# Designing a nanobody against a Klebsiella AP2 domain-containing protein

Target, an AP2 domain-containing protein from Klebsiella: MSNVGMQKNNSSGFIGVFWASREAKWMAVVAHNKKNIRLGMFDCPIQAALAYNAGALKYHGSYAQKKVEINIKAIELARAE

Starting nanobody, numbered sequentially along the chain rather than by an antibody scheme: QVQLQESGGGLVQAGGSLRLSCVASGRTISSDFTVWFRQAPGKERKFVAAIYIGETYYAESVKGRFTISRDNAKNTVHLQMNSLKPEDTAVYYCHSIDAYTGAGYWGKGTQVTVSS

Backbone model:
């Protein structure tokens, strides 16, 4: 249950980053105490991924380490292309 | 051109201390998401510590022993490493990510070797 942010339909390639079609922006979301906390909306999914990483470290501390590392690797791969 | 340069690595006995520095040139990194990673031979690169704005974050294995800090006047991020263990032996890399553009910059790494 702790990995809800990795569930179905995450097409961004980044944990906690979702397309908000109404706003035409990328939204960063972290789950905390069974609620979704909106961390912001961004024109670039990489900015949303960084916002997720900061929020995940803020709310989950050491439990966020793996997800943060996954997103950092994904950002590195996206920038290399 | 943006460059990150790590320094402060070396050989130290277990229980000792080292202070790593990551000095940036070509842009200001004071608002970046800046991360120290380390990579031991034959292993994957692992997160050590991060600093973003006024907040700091640590891997559980280094919490209480390592301190990340920022010196904006020198455009530098530091990693103070105390109570070093042989398990801390690795190449340490600085990675700084522009919070506005997502552009990321890597240093070339600095070797830390902790002997028993």
């Amino acid at each position: 249950m702790s990995n809800v942010g990795m569930q179905k339909n995450n097409s961004s390639g980044f944990i906690g980053v979702f397309w908000a079609s109404r706003e035409a922006k990328w939204m960063a979301v972290v789950a905390h105490n069974k609620k979704n906390i909106r961390l912001g909306m961004f024109d670039c999914p990489i900015q949303a991924a960084l916002a997720y990483n900061a929020g995940a470290l803020k709310y989950h501390g050491s439990y966020a380490q793996k997800k943060v590392e996954i997103n950092i690797k994904a950002i590195e791969l996206a920038r290399a292309e | 051109q943006v460059q990150l340069q790590e320094s402060g690595g070396g050989l130290v006995q277990a229980g000792g201390s080292l202070r790593l520095s990551c000095v940036a040139s070509g842009r200001t990194i004071s608002s970046d998401f800046t991360v120290w990673f380390r990579q031991a031979p034959g292993k994957e690169r692992k997160f050590v510590a991060a600093i973003y704005i006024g907040e700091t974050y640590y891997a559980e294995s280094v919490k209480g022993r390592f301190t990340i800090s920022r010196d904006n006047a020198k455009n530098t991020v530091h990693l103070q490493m105390n109570s070093l263990k042989p398990e801390d032996t690795a190449v340490y890399y600085c990675h700084s990510i522009d919070a506005y553009t997502g552009a990321g910059y890597w240093g070339k790494g600095t070797q830390v070797t902790v002997s028993s």

Every structure and binding effect described here is a computational prediction, not a measurement.

## Trial 1: I97N

The swap I97N, in the nanobody's CDR3, is predicted to strengthen binding. Asn97 rests against target Leu50, as the isoleucine did. Elsewhere, framework Phe37 takes over from Phe47 in contacting target Glu69, Phe47 reaches target Leu57, and binder Glu60 gains a backbone hydrogen bond to target Ser62. A polar, less bulky residue at 97 may let the surrounding interface settle more comfortably. Asn97 is carried forward.

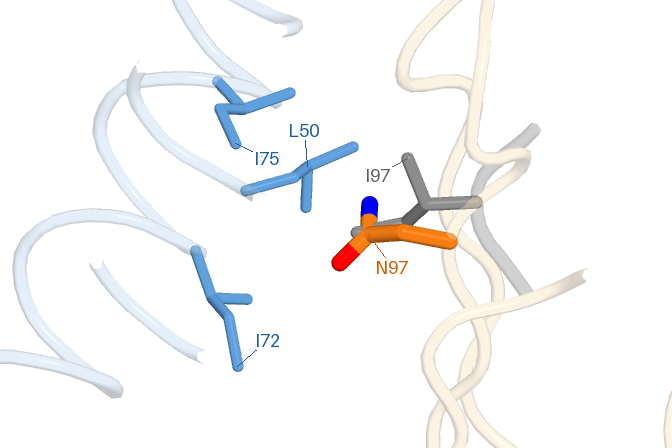
I97N near target Leu50, Ile72 and Ile75, with the old side chain in gray, the new one in orange and target residues in blue. Here and below, any dashes link polar atoms that lie close in one sampled model; the text follows the consensus of the predictions, so the two can differ.

## Trial 2: T101Q + A103Y

Together, the CDR3 swaps T101Q + A103Y are predicted to weaken binding greatly. In the best design so far, Thr101 makes a backbone hydrogen bond to target Arg79, and Ala103 grazes the same residue. The variant cannot be placed reliably on the target. Both new side chains are larger, so crowding is plausible, but neither can be singled out.

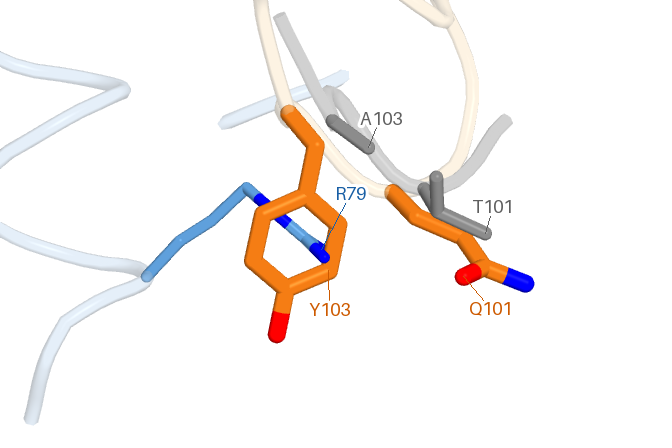
T101Q + A103Y near target Arg79, with the variant laid onto the earlier design's pose.

## Trial 3: F33M + A59T + A103M

Predicted binding falls sharply with F33M + A59T + A103M, which alters all three CDRs. Binder Phe33 lies across target Leu50, Asn53, Ala54, Leu57 and Val68, whereas Ala59 and Ala103 only brush target Ser62 and Arg79, respectively. No dependable bound structure emerges. Trading a rigid ring for flexible methionine on this mostly nonpolar patch is a likely cause, although the other swaps may contribute.

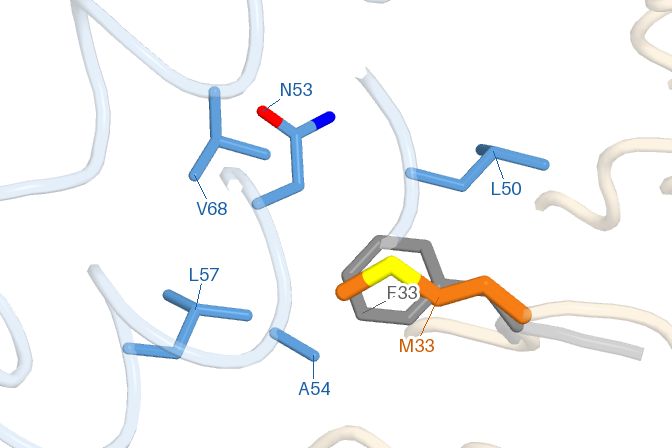
F33M among target Leu50, Asn53, Ala54, Leu57 and Val68.

## Trial 4: D98Y + Y100N

The CDR3 pair D98Y + Y100N is predicted to weaken binding. Tyr98 stays at the fringe of target Leu50, like the aspartate before it, so the added ring finds little to cover. Binder Tyr100 has a backbone hydrogen bond to target Gln47, while Asn100 keeps only a faint contact. That lost bond may matter, but the two swaps cannot be separated.

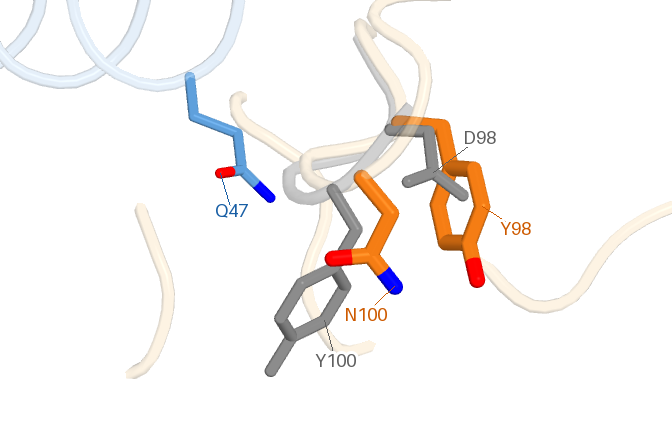
D98Y + Y100N, shown with target Gln47.

## Trial 5: Y57F

Y57F, in CDR2, leaves predicted binding essentially unchanged. Binder Tyr57 sits against target Leu57 and Lys58, and phenylalanine keeps those contacts while adding target Ala54. The swap removes only a hydroxyl group, which therefore appears dispensable. With no clear gain, the best design so far keeps its tyrosine.

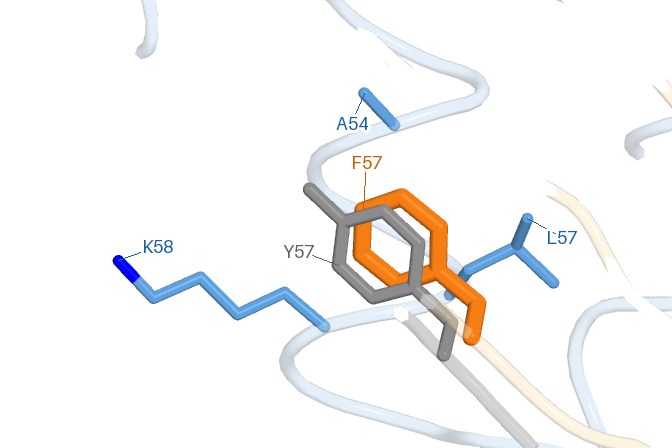
Y57F beside target Ala54, Leu57 and Lys58.

## Trial 6: T101E

With T101E in CDR3, the model predicts weaker binding. A glutamate near target Arg79 could in principle form a salt bridge, but Glu101 makes only glancing contact and loses the backbone hydrogen bond that threonine had. Binder Tyr100 also loses its bond to target Gln47. New contacts from binder Tyr52 to target Leu50 and from Ala103 to Arg79 do not compensate. The longer, charged side chain probably disturbs the loop.

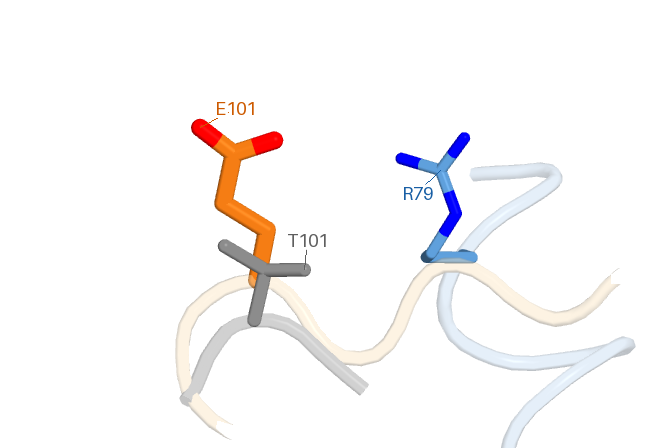
T101E beside target Arg79.

## Trial 7: T101S

The swap T101S makes no appreciable difference to predicted binding. Ser101 preserves the backbone hydrogen bond to target Arg79, so threonine's methyl group seems unnecessary. Set beside the glutamate result, this suggests that a short hydroxyl-bearing side chain suits this part of CDR3. Thr101 stays in place.

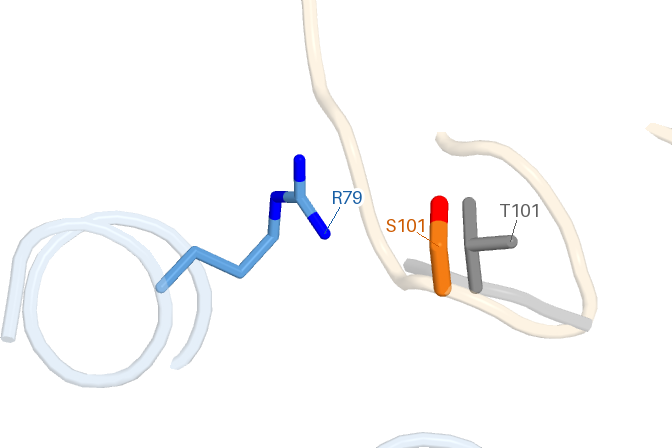
T101S beside target Arg79.

## Trial 8: Y57F + A103L

Combining Y57F + A103L is predicted to weaken binding. Binder Phe57 again covers target Ala54, Leu57 and Lys58. In CDR3, Leu103 presses more fully against target Arg79 than alanine does, but Tyr100 loses its backbone hydrogen bond to target Gln47. Since Y57F alone is neutral in this same design, the loss points to A103L. Its extra bulk may buy one contact by displacing the rest of the loop.

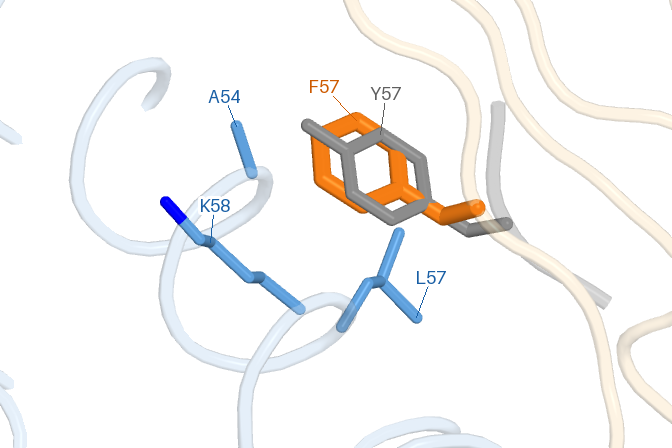
Y57F with target Ala54, Leu57 and Lys58.

## Trial 9: S31T + N97T

S31T + N97T is predicted to strengthen binding greatly. Residue 31, in CDR1, has no persistent target contact before or after, and Thr97 keeps the contact with target Leu50. Binder Tyr52 moves from target Ala54 to Leu50, and Ala103 settles against target Arg79. Meanwhile, Phe37 leaves target Ile72, and Glu60 loses its backbone hydrogen bond to target Ser62.

These exchanges do not readily explain so large a gain. Threonine is compact and polar yet offers a methyl group for packing, which may suit position 97, but Thr31 could also help by shaping CDR1. Both swaps are carried forward.

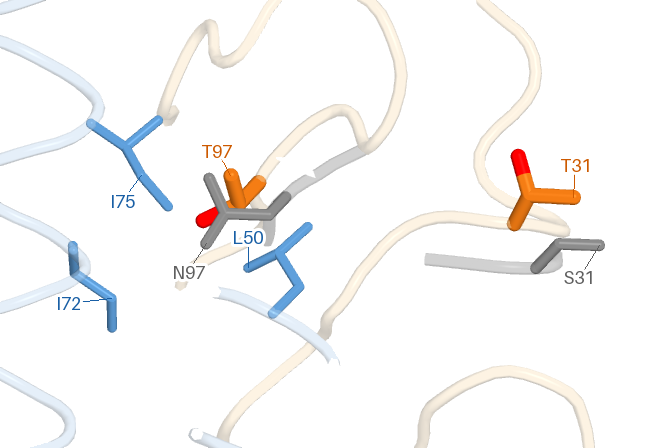
S31T + N97T, shown with target Leu50, Ile72 and Ile75.

## Trial 10: F33T

A large loss of predicted binding follows F33T in CDR1. The phenylalanine spans target Leu50, Asn53, Ala54, Leu57 and Val68, and without it the model finds no trustworthy binding position. Threonine is probably too small and polar to cover that surface. Because this swap is made alone, it shows directly how much the predicted complex depends on Phe33.

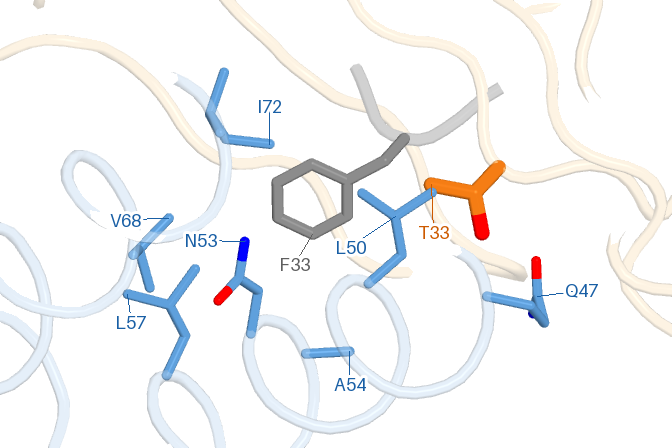
F33T facing target Leu50, Asn53, Ala54, Leu57 and Val68.

## Trial 11: F33W + Y57R + Y58P

The combination F33W + Y57R + Y58P is predicted to weaken binding severely. Beforehand, binder Phe33 covers the patch around target Leu50, Tyr57 lies against target Ala54, Leu57 and Lys58, and Tyr58 skims target Gly61. The variant's placement is too uncertain to assign contacts. Tryptophan may be too large, arginine brings positive charge near target Lys58, and proline may distort the CDR2 backbone. Any of these could be responsible.

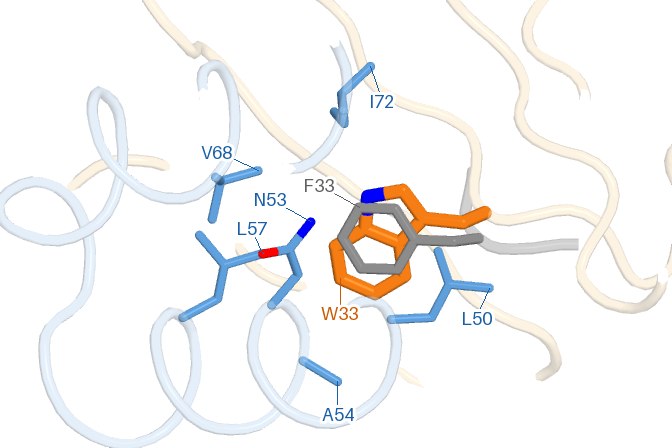
F33W among target Leu50, Asn53, Ala54, Leu57, Val68 and Ile72.

## Trial 12: G102R

G102R, in CDR3, is predicted to make binding much weaker. Gly102 lies lightly against target Ile46, Ile75, Glu76 and Arg79, whereas Arg102 packs against Ile46. Binder Phe37, Tyr52 and Thr97 gain contacts with target Ile72, Ala54 and Ile75, respectively, so lost packing does not explain the result. The loop may need glycine's small size or backbone freedom, and a positive charge near target Arg79 may also be unfavorable.

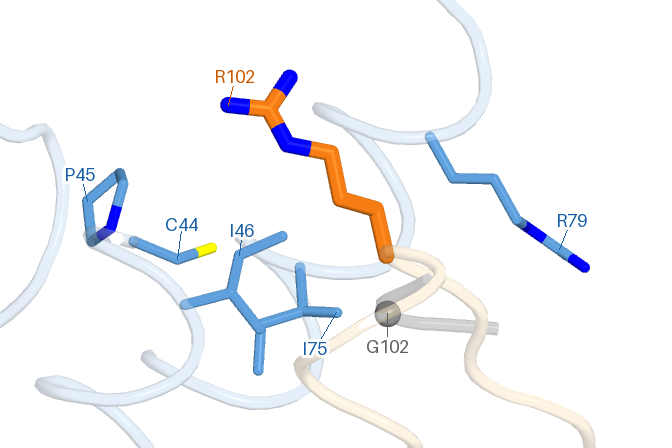
G102R near target Cys44, Pro45, Ile46, Ile75 and Arg79.

## Trial 13: H95W

Predicted binding drops steeply with H95W, at the start of CDR3. His95 rests on target Ile72, and the tryptophan variant has no reliable docked arrangement. Although tryptophan often pairs well with isoleucine, its double ring probably exceeds the room available here. The swap also alters the hydrogen-bonding groups on offer.

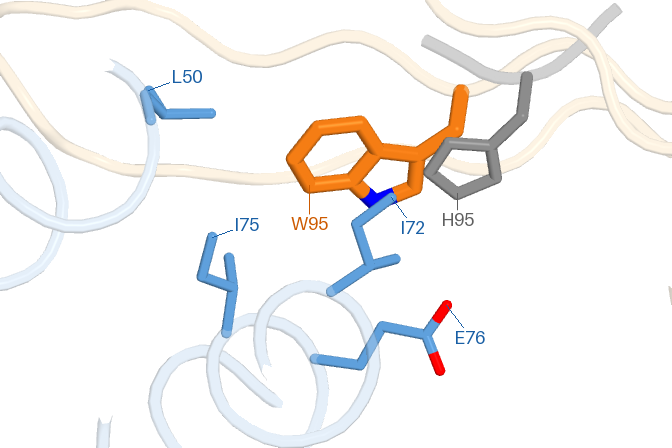
H95W near target Leu50, Ile72, Ile75 and Glu76.

## Trial 14: Y58S + Y100E

With Y58S + Y100E, predicted binding stays about the same. In the best design so far, Tyr58 of CDR2 only skims target Gly61, and Tyr100 of CDR3 now has just a light contact with target Gln47. Ser58 has no lasting target contact, and Glu100 remains marginal. Both rings appear expendable, consistent with their peripheral positions, but neither swap is adopted.

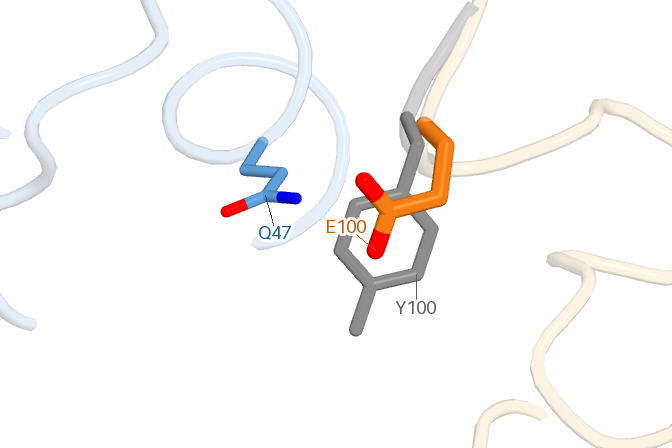
Y100E beside target Gln47.

## Trial 15: Y57L

The CDR2 swap Y57L is predicted to weaken binding substantially. The new leucine meets the same target residues as tyrosine, namely Ala54, Leu57 and Lys58, but binder His95 loses its contact with target Ile72. Since phenylalanine was tolerated earlier, hydrophobicity alone seems insufficient. A flat aromatic ring may hold the nanobody at an angle that also supports more distant contacts.

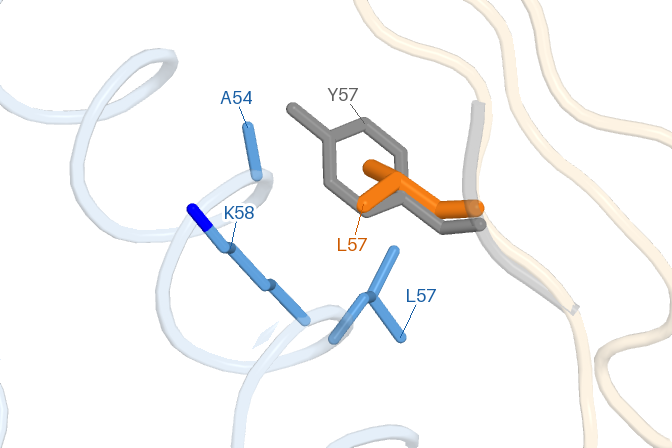
Y57L against target Ala54, Leu57 and Lys58.

## Trial 16: Y57V + A59Y + A99K

Weaker binding is predicted for Y57V + A59Y + A99K. Binder Val57 keeps target Leu57 and Lys58 but gives up Ala54, which binder Tyr52 picks up. Tyr59 and Lys99 turn the alanines' faint contacts into packing against target Ser62 and Gln47, respectively. However, binder Phe33 loses target Leu57. Gains at the rim apparently fail to offset poorer central packing, although no swap is isolated.

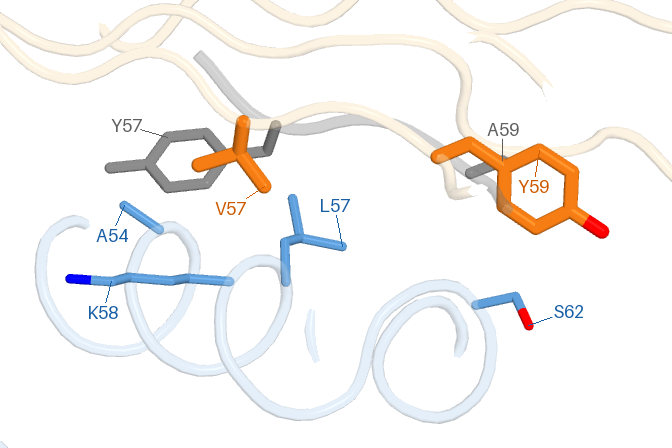
Y57V + A59Y with target Ala54, Leu57, Lys58 and Ser62.

## Trial 17: Y100V + T101S

The neighboring CDR3 swaps Y100V + T101S are predicted to weaken binding. Val100, like tyrosine, only grazes target Gln47. Thr101 now has just slight contact with target Ile46 and Arg79, and Ser101 restores the backbone hydrogen bond to Arg79. The contacts therefore do not explain the loss. T101S was neutral in an earlier design, which casts some suspicion on valine, whose branching may restrict the loop.

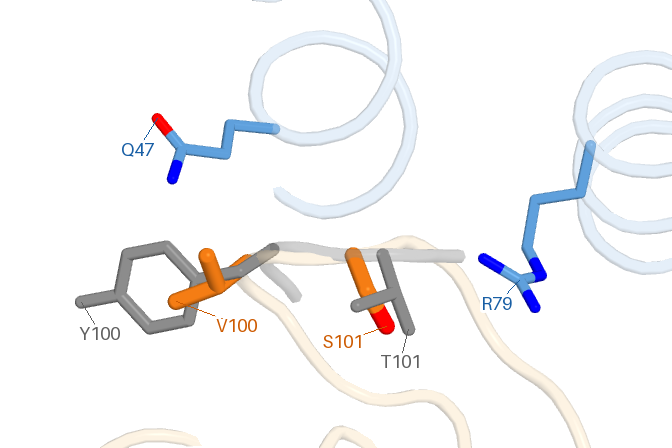
Y100V + T101S near target Gln47 and Arg79.

## Trial 18: Y57F + D98N + T101S

Y57F + D98N + T101S is predicted to strengthen binding. Binder Phe57 retains the aromatic packing against target Ala54, Leu57 and Lys58. Asn98 removes a negative charge at the margin of target Ile46 and also brushes target Leu50. Ser101 regains the backbone hydrogen bond to target Arg79.

Y57F and T101S were each neutral alone, which makes D98N a candidate for the gain. Those trials came before S31T + N97T, however, so the credit remains shared. All three swaps are carried forward.

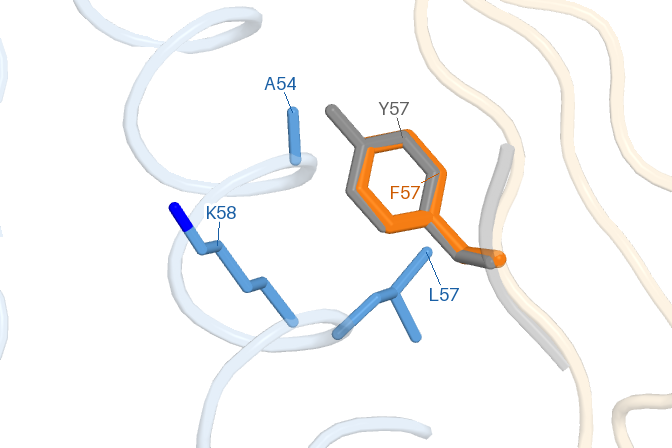
Y57F next to target Ala54, Leu57 and Lys58.

## Trial 19: F57L + Y100P

For F57L + Y100P, the prediction is far weaker binding. Leucine at binder position 57 keeps the contacts with target Ala54, Leu57 and Lys58, while Pro100 lightly meets target Cys44 as well as Gln47. Binder Phe37 loses target Gln65, and His95 loses target Ile72. The latter loss echoes Y57L and again suggests a need for the ring, though proline may also strain CDR3.

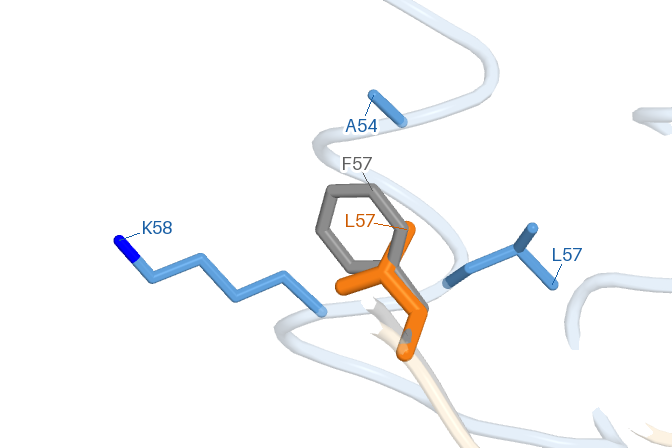
F57L against target Ala54, Leu57 and Lys58.

## The best design overall

The design from trial 18 is the best overall. It differs from the start by S31T + Y57F + I97T + D98N + T101S and is predicted to bind much more strongly, with a confidently modelled interface.

Final sequence: QVQLQESGGGLVQAGGSLRLSCVASGRTISTDFTVWFRQAPGKERKFVAAIYIGETFYAESVKGRFTISRDNAKNTVHLQMNSLKPEDTAVYYCHSTNAYSGAGYWGKGTQVTVSS

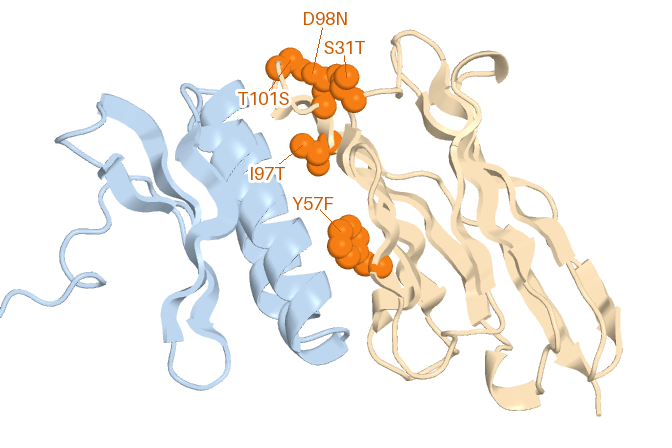
The final complex, with the target in pale blue, the nanobody in pale orange and side chains that differ from the start as orange spheres.

## What this target wants from a binder

The predictions favor aromatic cover for the target's helical surface. Binder Phe33 spans target Leu50, Asn53, Ala54, Leu57 and Val68, and every variant replacing it fares far worse. Binder position 57 needs phenylalanine or tyrosine against target Ala54, Leu57 and Lys58, while Tyr52 adds contact with target Leu50.

The framework contributes too, although no trial varies these residues. Binder Phe37 meets target Gln65 and Glu69, and Phe47 meets target Leu57 and Gln65. Phe47 and Arg45 make backbone hydrogen bonds to Gln65, and Arg45 forms a salt bridge with Glu69.

In CDR3, the predictions favor compact residues. His95 contacts target Ile72 and hydrogen-bonds to Glu76. A small polar residue suits position 97, where threonine meets target Leu50 and Ile75. Serine or threonine at 101 allows a backbone hydrogen bond to target Arg79, alongside Gly102 and Ala103. Binder positions 58 and 100 are peripheral and accept some changes, though not every variant there holds up.

The predictions argue against replacing Phe33, removing the aromatic ring at binder position 57, or adding bulk at 95 and 101 to 103, even when a larger side chain gains a contact of its own.